# An antibody Fv against a helix-turn-helix protein from Ligilactobacillus

## The starting interface

The starting design is an antibody Fv of 230 residues, modelled against a helix-turn-helix type 11 domain-containing protein from Ligilactobacillus. It sits mainly on a lysine-rich loop and helix near the beginning of the target sequence, which may represent one domain of the protein.

Target sequence: MFDFNAKPNKQEKAIIAYLKSKHKKSGLWYSTTVEKIAKDFNTNIETIEKVLRSIKDKLLFDIRLSNNGKVKSYCTIGLFK

Starting design: VH: EVQLQQFGAELVKPGASVKISCKASGYTSTNYGMDWVKQSHGKSLEWIGDINLNTGFTVYNQKFKGKATLTVDKSSSTAYMELRSLTSEDTAIYYCAREEDGTYEHWGQGTSVTVSS VL: DIVMTQSPSSLSVSAGEKVTMSCKSSQSAFDELIGEYGLAWYQQKPGQPPKLLISGASNLQSGVPDRFTGSGSGTDFTLTISSVQAEDLAVYYCQNSVKVTVTFGAGTKLELK

Backbone model:
Amino acid sequence: MFDFNAKPNKQEKAIIAYLKSKHKKSGLWYSTTVEKIAKDFNTNIETIEKVLRSIKDKLLFDIRLSNNGKVKSYCTIGLFK
Amino acid sequence: EVQLQQFGAELVKPGASVKISCKASGYTSTNYGMDWVKQSHGKSLEWIGDINLNTGFTVYNQKFKGKATLTVDKSSSTAYMELRSLTSEDTAIYYCAREEDGTYEHWGQGTSVTVSS
Amino acid sequence: DIVMTQSPSSLSVSAGEKVTMSCKSSQSAFDELIGEYGLAWYQQKPGQPPKLLISGASNLQSGVPDRFTGSGSGTDFTLTISSVQAEDLAVYYCQNSVKVTVTFGAGTKLELK
């Protein structure tokens, strides 16, 4: 179920900030894995998958998730300054 | 009604650790963060971090990484904060507060931690 | 991290007077994820935890007297008490939650003459 009006929680904000920081180096697209994010946050894969799914369902950040644990994000905000 | 219960005082020695608790009750929803905030005497409030009560996922202020460890016991709705390697600079009141949409409407009464010299 | 600067550090006024205090953030307090300002005001009386007064820069919390008004935009915010009461003796803090790290101002202490 999409939750268009839900506000981000702290974990969602932290992962969005993480992705934005990666886009400063990678440009419009960033590719990673759920496993890499889980390692960087010192937490388990299931927890990261749930947070990423929630970010996508709330339309907070453009994230593409695959069933093999690949993550691709897209961000234009702030990249051209 | 949401209530956050903290115990009032801890007297500890330098170099030791302390673990303080925050028991949550009266919830109508379970998907809130529990935040910890330090207040030294005569000083402002410093945010320590947030823990999700359902998942145990933590987000720390970089300043407090290595000093504070946040955990949760989901079955008892109790959040914990452990402060390690205590020094006089850790003497403060430590609040737990429920985070909702970036603000804190519900606060514990605070735990006073005193690190004796 | 966003630095929150409050002024003045203290105020001494008579009951019934209008009080204005300032909070400036080092970066915009507008939270693009929610489309609102991530700016809040708290009142802290001696021996008590902070009490939330204002969220979203201007949204008065339920149960807070309407003599309290939050205003401002961008980086500049104001808390106004239209007619100070004896019960308003406290320290007032602004708080920013736009970034992941939450930051508070140093506070403005309100005293009655």
């Amino acid at each position: 179920m999409f939750d268009f009006n839900a506000k981000p929680n702290k974990q969602e904000k932290a992962i969005i900030a993480y992705l934005k920081s990666k886009h400063k180096k990678s440009g419009l697209w960033y590719s990673t894995t759920v496993e890499k994010i889980a390692k960087d946050f010192n937490t388990n894969i299931e927890t990261i998958e749930k947070v990423l799914r929630s970010i996508k369902d709330k339309l907070l950040f453009d994230i593409r998730l695959s069933n093999n644990g690949k993550v691709k994000s897209y961000c234009t905000i702030g990249l051209f300054k | 009604e949401v209530q956050l219960q903290q115990f009032g005082a801890e007297l500890v020695k330098p170099g030791a650790s302390v673990k303080i608790s925050c028991k949550a009750s009266g919830y109508t929803s379970t998907n809130y963060g529990m935040d910890w905030v330090k207040q030294s005497h005569g000083k402002s409030l410093e945010w320590i971090g947030d823990i999700n009560l359902n998942t145990g996922f933590t987000v720390y202020n970089q300043k407090f990484k290595g000093k504070a460890t946040l955990t949760v016991d989901k079955s008892s709705s109790t959040a914990y904060m452990e402060l390690r390697s205590l020094t006089s600079e850790d003497t403060a009141i430590y609040y737990c507060a429920r985070e909702e949409d970036g603000t804190y409407e519900h606060w514990g009464q605070g735990t006073s931690v005193t690190v004796s010299s | 991290d966003i630095v929150m600067t409050q002024s003045p550090s203290s105020l001494s006024v008579s009951a019934g007077e209008k009080v204005t205090m300032s909070c400036k953030s080092s970066q915009s307090a507008f939270d693009e994820l929610i489309g609102e300002y991530g700016l809040a005001w708290y009142q802290q009386k001696p021996g008590q935890p902070p009490k939330l007064l204002i969220s979203g820069a201007s949204n008065l919390q339920s149960g807070v007297p309407d003599r309290f008004t939050g205003s401002g935009s961008g980086t500049d915010f104001t808390l106004t008490i239209s007619s100070v009461q004896a019960e308003d003796l406290a320290v007032y803090y602004c708080q920013n939650s736009v970034k992941v790290t939450v930051t508070f101002g140093a506070g403005t202490k309100l005293e009655l003459k």

Residues are numbered sequentially along each chain, not by an antibody convention. All structures and outcomes described here are computed predictions rather than measurements.

In CDR-H2, heavy-chain F57 lies against target Q11, I15, F41 and T47, while heavy-chain D50, N52 and V59 gather around target K10, Q11 and A14. Heavy-chain D101 of CDR-H3 touches target K7. In CDR-L1, light-chain D31 and E36 form salt bridges with target K13 and K7, respectively, and light-chain L33 and I34 together cover target K7, P8 and I16. In CDR-L3, light-chain S97 and V100 make backbone hydrogen bonds to target K13 and K10. Each new design is made from, and compared with, the best so far, called the incumbent.

## The CDR3 loops and the aromatic contact of CDR-H2

Carrying light-chain K99G, the binder is predicted to attach more firmly. The original CDR-L3 lysine has no steady contact with the target, whereas the glycine makes a backbone hydrogen bond to target K13. Glycine may let the loop adopt the necessary geometry, and it also removes a positive charge near a positively charged surface. This design becomes the incumbent.

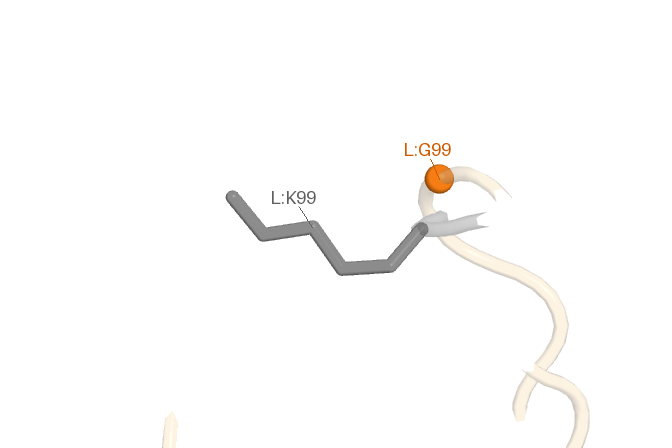
Light-chain K99G, with no target residue near enough to draw; in the close-ups, old side chains are gray, new ones orange and target residues blue. These views use one predicted model apiece and draw its polar contacts as dashes; a bond that most other predictions lack is treated as absent in the text.

With heavy-chain D101N, the modelled complex appears more stable than the incumbent. Both aspartate and asparagine rest against target K7, so the contacts do not explain the gain. The aspartate forms no salt bridge there, and a neutral amide may be less costly to shield from water. The mutation is retained.

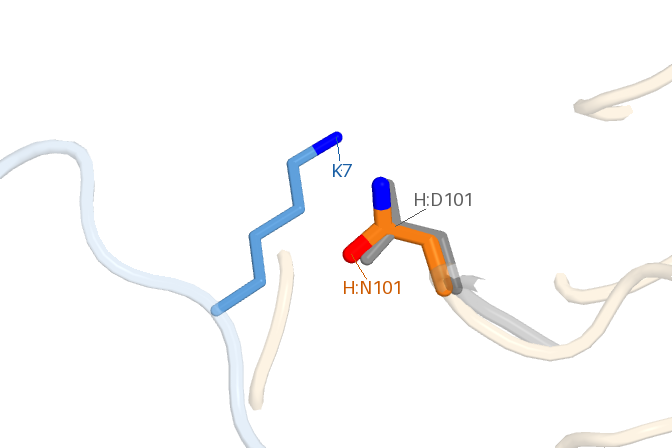
Heavy-chain D101N beside target K7.

Heavy-chain F57A greatly weakens predicted binding. Alanine touches target Q11 and makes a backbone hydrogen bond to it, but cannot reach I15, F41 or T47 as the ring does. Target Q11 also exchanges its contacts with heavy-chain N52 and T55 for others with heavy-chain D50 and V59. The likely cost is a largely hydrophobic patch left uncovered, and phenylalanine stays.

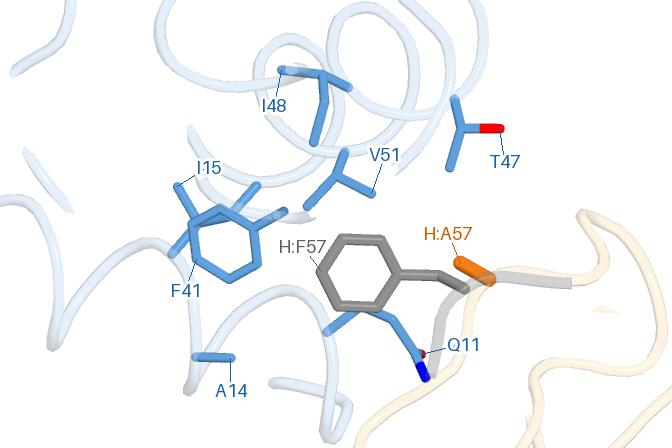
Heavy-chain F57A with target Q11, A14, I15, F41, T47, I48 and V51.

## Around target K10, Q11 and K13

Carrying heavy-chain G33N and E99D, the binder forms a stronger predicted interaction than the incumbent. In CDR-H1, asparagine supplies a hydrogen bond to target Q11 where glycine has no steady contact. Position 99, in CDR-H3, only grazes target K10 with either acid. Target Q11 loses its hydrogen bond with heavy-chain T55 but gains bonds with heavy-chain D50 and, through the backbone, F57, which now also reaches target V51. A better-satisfied glutamine is a plausible explanation, although this design cannot divide the credit between the mutations. Both are carried forward.

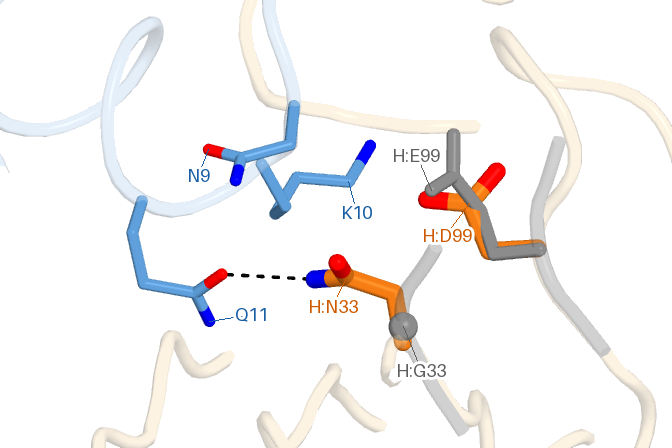
Heavy-chain G33N and E99D near target N9, K10 and Q11.

In terms of predicted binding, light-chain D31V is a step backward. The salt bridge to target K13 disappears, and valine finds no steady contact. Light-chain L33 moves from target I16 to L60, and light-chain V100 loses its backbone hydrogen bond to target K10. New salt bridges from heavy-chain D35 and D99 to K10 apparently do not compensate, which suggests that the pairing with K13 helps position the light chain. The aspartate is kept.

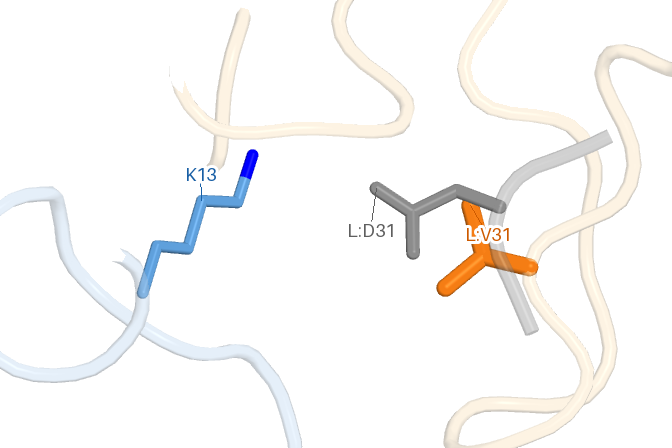
Light-chain D31V beside target K13.

With heavy-chain D35S and V59Y and light-chain G99V and V100I, the binder is expected to attach far less firmly. No reliable pose emerges, so the new contacts are unknown. In the incumbent, heavy-chain D35 skims target K10, heavy-chain V59 lies against K10 and A14, and the two light-chain residues make backbone hydrogen bonds to K13 and K10. Three of the substitutions add bulk along this helix and may crowd it, but none can be blamed individually. All are discarded.

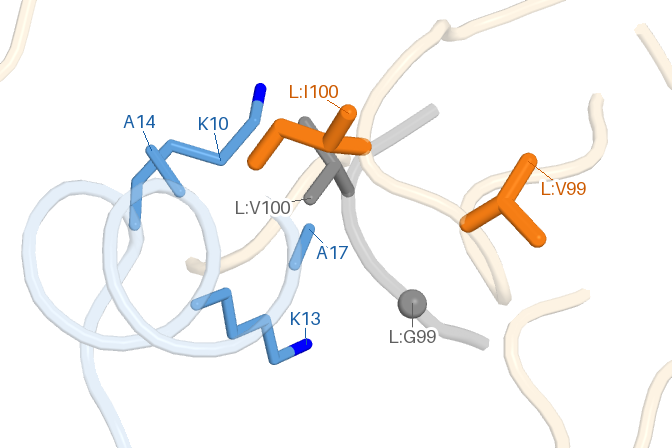
Light-chain V100I and G99V with target K10, K13, A14 and A17.

Carrying heavy-chain D50K and F57R, the predicted complex appears much less stable than the incumbent. Its pose is also uncertain. Lysine replaces an acid that touches target K10 and hydrogen-bonds to Q11, while arginine replaces the ring covering the hydrophobic patch. Repulsion from K10 and the burial of a charge are both plausible costs, and the incumbent stands.

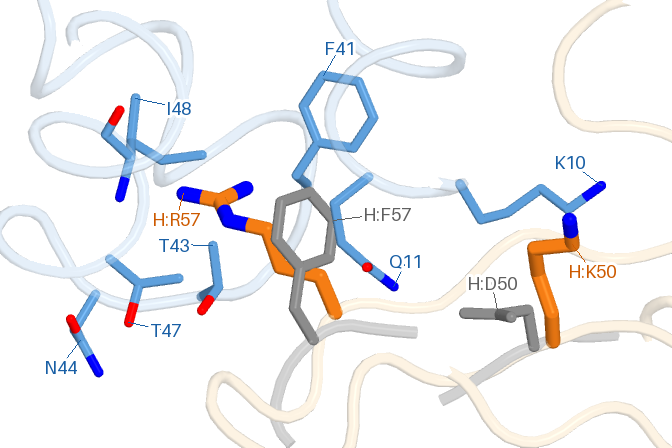
Heavy-chain F57R and D50K laid onto the earlier design's pose, with target K10, Q11, F41, T43, N44, T47 and I48.

Heavy-chain D35Y and F57W together sharply weaken predicted binding. Again the binder cannot be placed with confidence. One mutation puts a large ring in place of a small acid bordering target K10, and the other enlarges a ring already surrounded by target Q11, I15, F41, T47, I48 and V51. Crowding at either site could be responsible, and the pair is set aside.

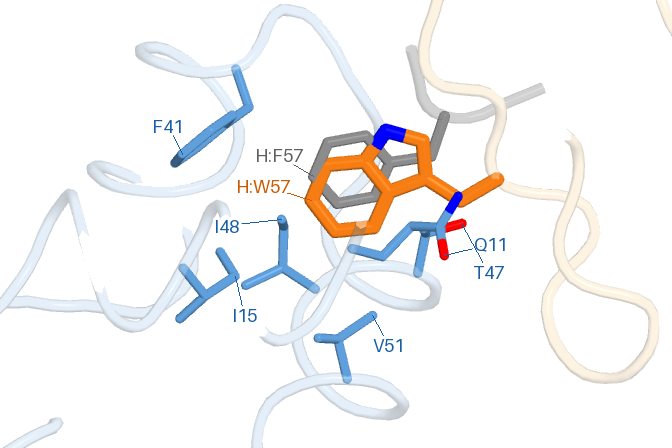
Heavy-chain F57W with target Q11, I15, F41, T47, I48 and V51.

## CDR-H2 and the contacts near target K7

Carrying heavy-chain I51D, the binder forms a predicted interaction that roughly matches that of the incumbent. The CDR-H2 isoleucine has only marginal contact with target Q11, and aspartate has no steady contact at all. The position seems to contribute little directly to the interface, and isoleucine remains.

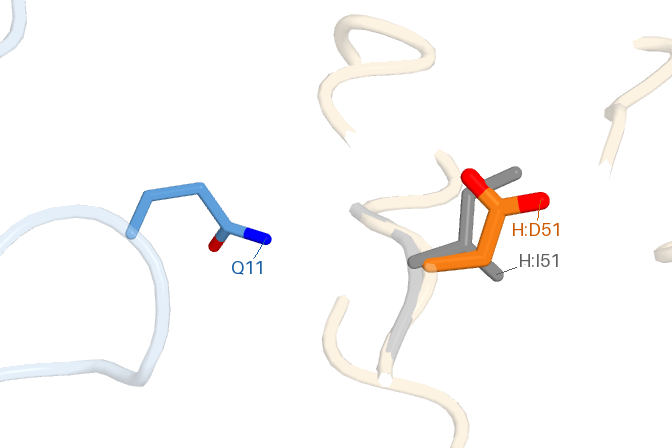
Heavy-chain I51D near target Q11.

For predicted binding, light-chain E36Q is neither a clear gain nor a clear loss. Glutamine gives up the salt bridge to target K7 without making another steady contact. That charge pair therefore seems less valuable than the one at target K13, perhaps because K7 lies in a loop where water can readily replace its partner. The incumbent is unchanged.

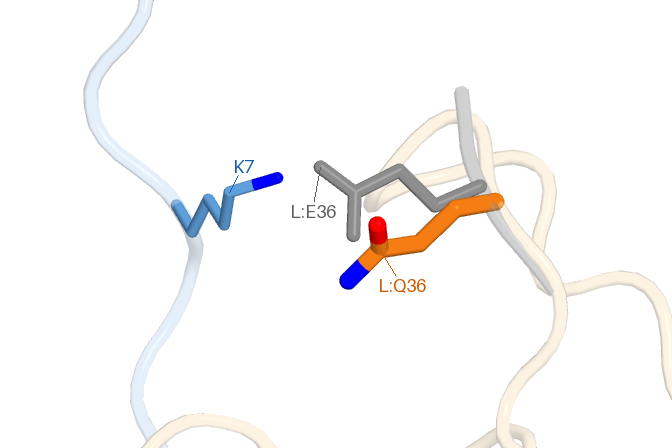
Light-chain E36Q beside target K7.

With heavy-chain Y32N and light-chain A29V, I34V and V98A, the binder is predicted to attach more firmly. Heavy-chain position 32 and light-chain position 29 have no steady target contact before or after. Light-chain V34 preserves the packing against target K7 and P8 with a smaller side chain, and light-chain A98 newly brushes target K13, while light-chain G99 loses its backbone hydrogen bond to that lysine. These contacts do not account for the gain, which may reflect subtle changes in loop shape. All four mutations enter the incumbent.

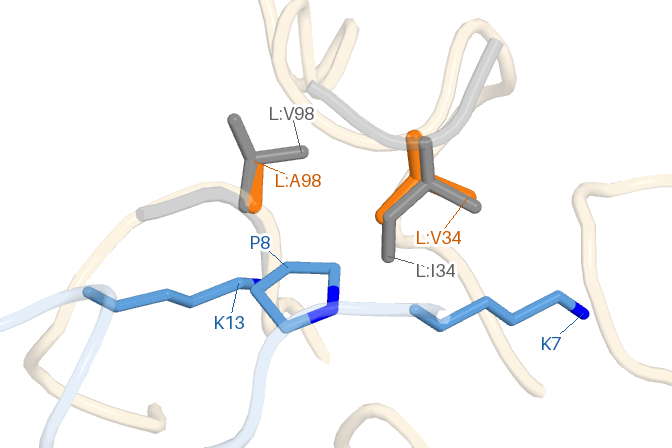
Light-chain I34V and V98A with target K7, P8 and K13.

## The hydrophobic patch and the neighbourhood of target K10

Carrying heavy-chain F57Y, the modelled complex appears far less stable than the incumbent. The pose shifts: tyrosine keeps target Q11, T47 and V51 and reaches T43, but leaves I15, F41 and I48. Heavy-chain T55 also parts from target T47, and light-chain E36 from target K7. The added hydroxyl probably cannot be accommodated among the nonpolar side chains, and the mutation is dropped.

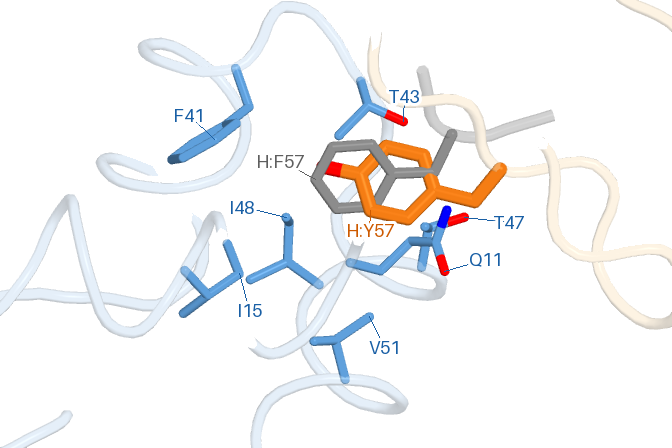
Heavy-chain F57Y with target Q11, I15, F41, T43, T47, I48 and V51.

Heavy-chain I51S and D99F, combined with light-chain L33T and S97D, greatly weaken predicted binding. Several contacts are nevertheless gained. Light-chain D97 adds a salt bridge to target K13, heavy-chain F99 presses against target K10, and heavy-chain N33 and D35 also engage K10. Heavy-chain S51 remains marginal to target Q11. However, light-chain T33 trades target I16 for L60, heavy-chain F57 loses target I15 and I48, and heavy-chain V59 loses K10. The new contacts appear not to repay the lost hydrophobic packing, though no single mutation is isolated and none is kept.

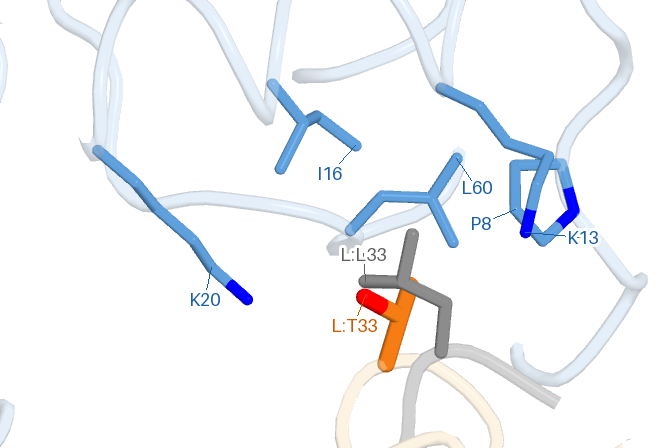
Light-chain L33T with target P8, K13, I16, K20 and L60.

Carrying heavy-chain F57W alone, the binder forms a weaker predicted interaction than the incumbent. Tryptophan reaches the same target residues as phenylalanine and retains the backbone hydrogen bond to Q11. Heavy-chain N31 gains a hydrogen bond to target N9, while heavy-chain T55 loses target T47. The larger ring may fit less comfortably, so phenylalanine is retained. The loss is milder than with D35Y present, hinting that the tyrosine added to that earlier loss, although the backgrounds differ.

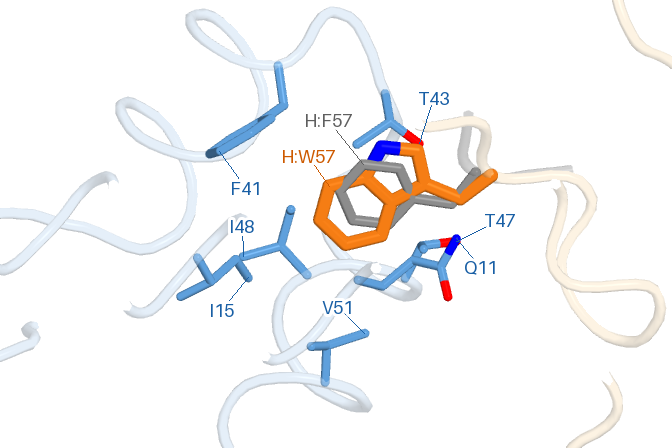
Heavy-chain F57W with target Q11, I15, F41, T43, T47, I48 and V51.

In terms of predicted binding, heavy-chain D99E is a step backward. This reversion loses the slight contact with target K10, and heavy-chain V59 no longer touches target Q11. Such small changes explain little, but the comparison isolates a preference for the shorter acid in this background. Aspartate stays.

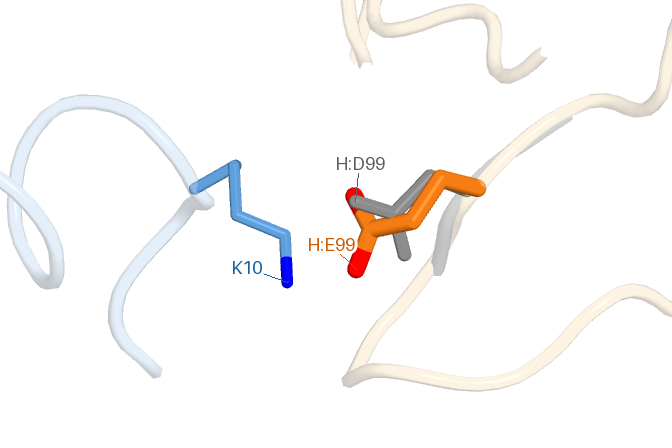
Heavy-chain D99E near target K10.

## The complete interface

The best design overall carries heavy-chain Y32N, G33N, E99D and D101N and light-chain A29V, I34V, V98A and K99G. Its interface is modelled with confidence, and it is predicted to bind far better than the starting design.

Final design: VH: EVQLQQFGAELVKPGASVKISCKASGYTSTNNNMDWVKQSHGKSLEWIGDINLNTGFTVYNQKFKGKATLTVDKSSSTAYMELRSLTSEDTAIYYCARDENGTYEHWGQGTSVTVSS VL: DIVMTQSPSSLSVSAGEKVTMSCKSSQSVFDELVGEYGLAWYQQKPGQPPKLLISGASNLQSGVPDRFTGSGSGTDFTLTISSVQAEDLAVYYCQNSAGVTVTFGAGTKLELK

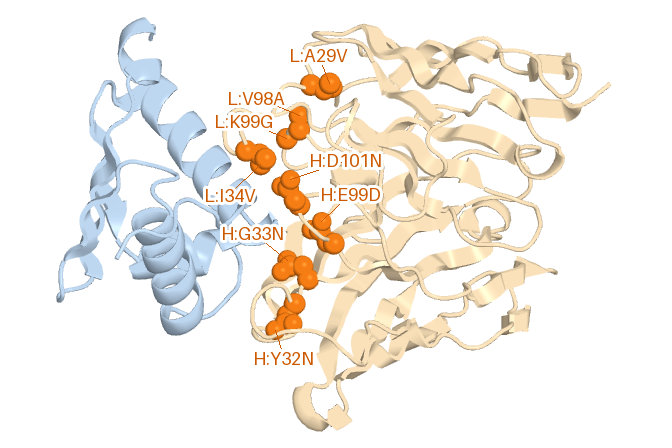
The whole final complex, with the target in pale blue, the binder in pale orange and side chains that differ from the start as orange spheres.

The predictions favor phenylalanine at heavy-chain 57, covering target I15, F41, T47, I48 and V51. Alanine and tyrosine are much poorer there, and tryptophan is also inferior. Beside this patch, they favor hydrogen-bonding partners for target Q11, supplied by heavy-chain N33 and D50, along with a short acid at heavy-chain 99 and a neutral amide at heavy-chain 101.

On the light chain, they favor aspartate at 31 opposite target K13 and glycine over lysine at 99, whereas the charge at 36 appears dispensable. The best design also keeps aliphatic side chains against the target: light-chain L33 and V34 around P8, and heavy-chain V59 and light-chain V100 around A14. The predictions argue against combinations that add bulk or positive charge around target K10 and the hydrophobic patch, and against gaining salt bridges at the expense of that patch's packing.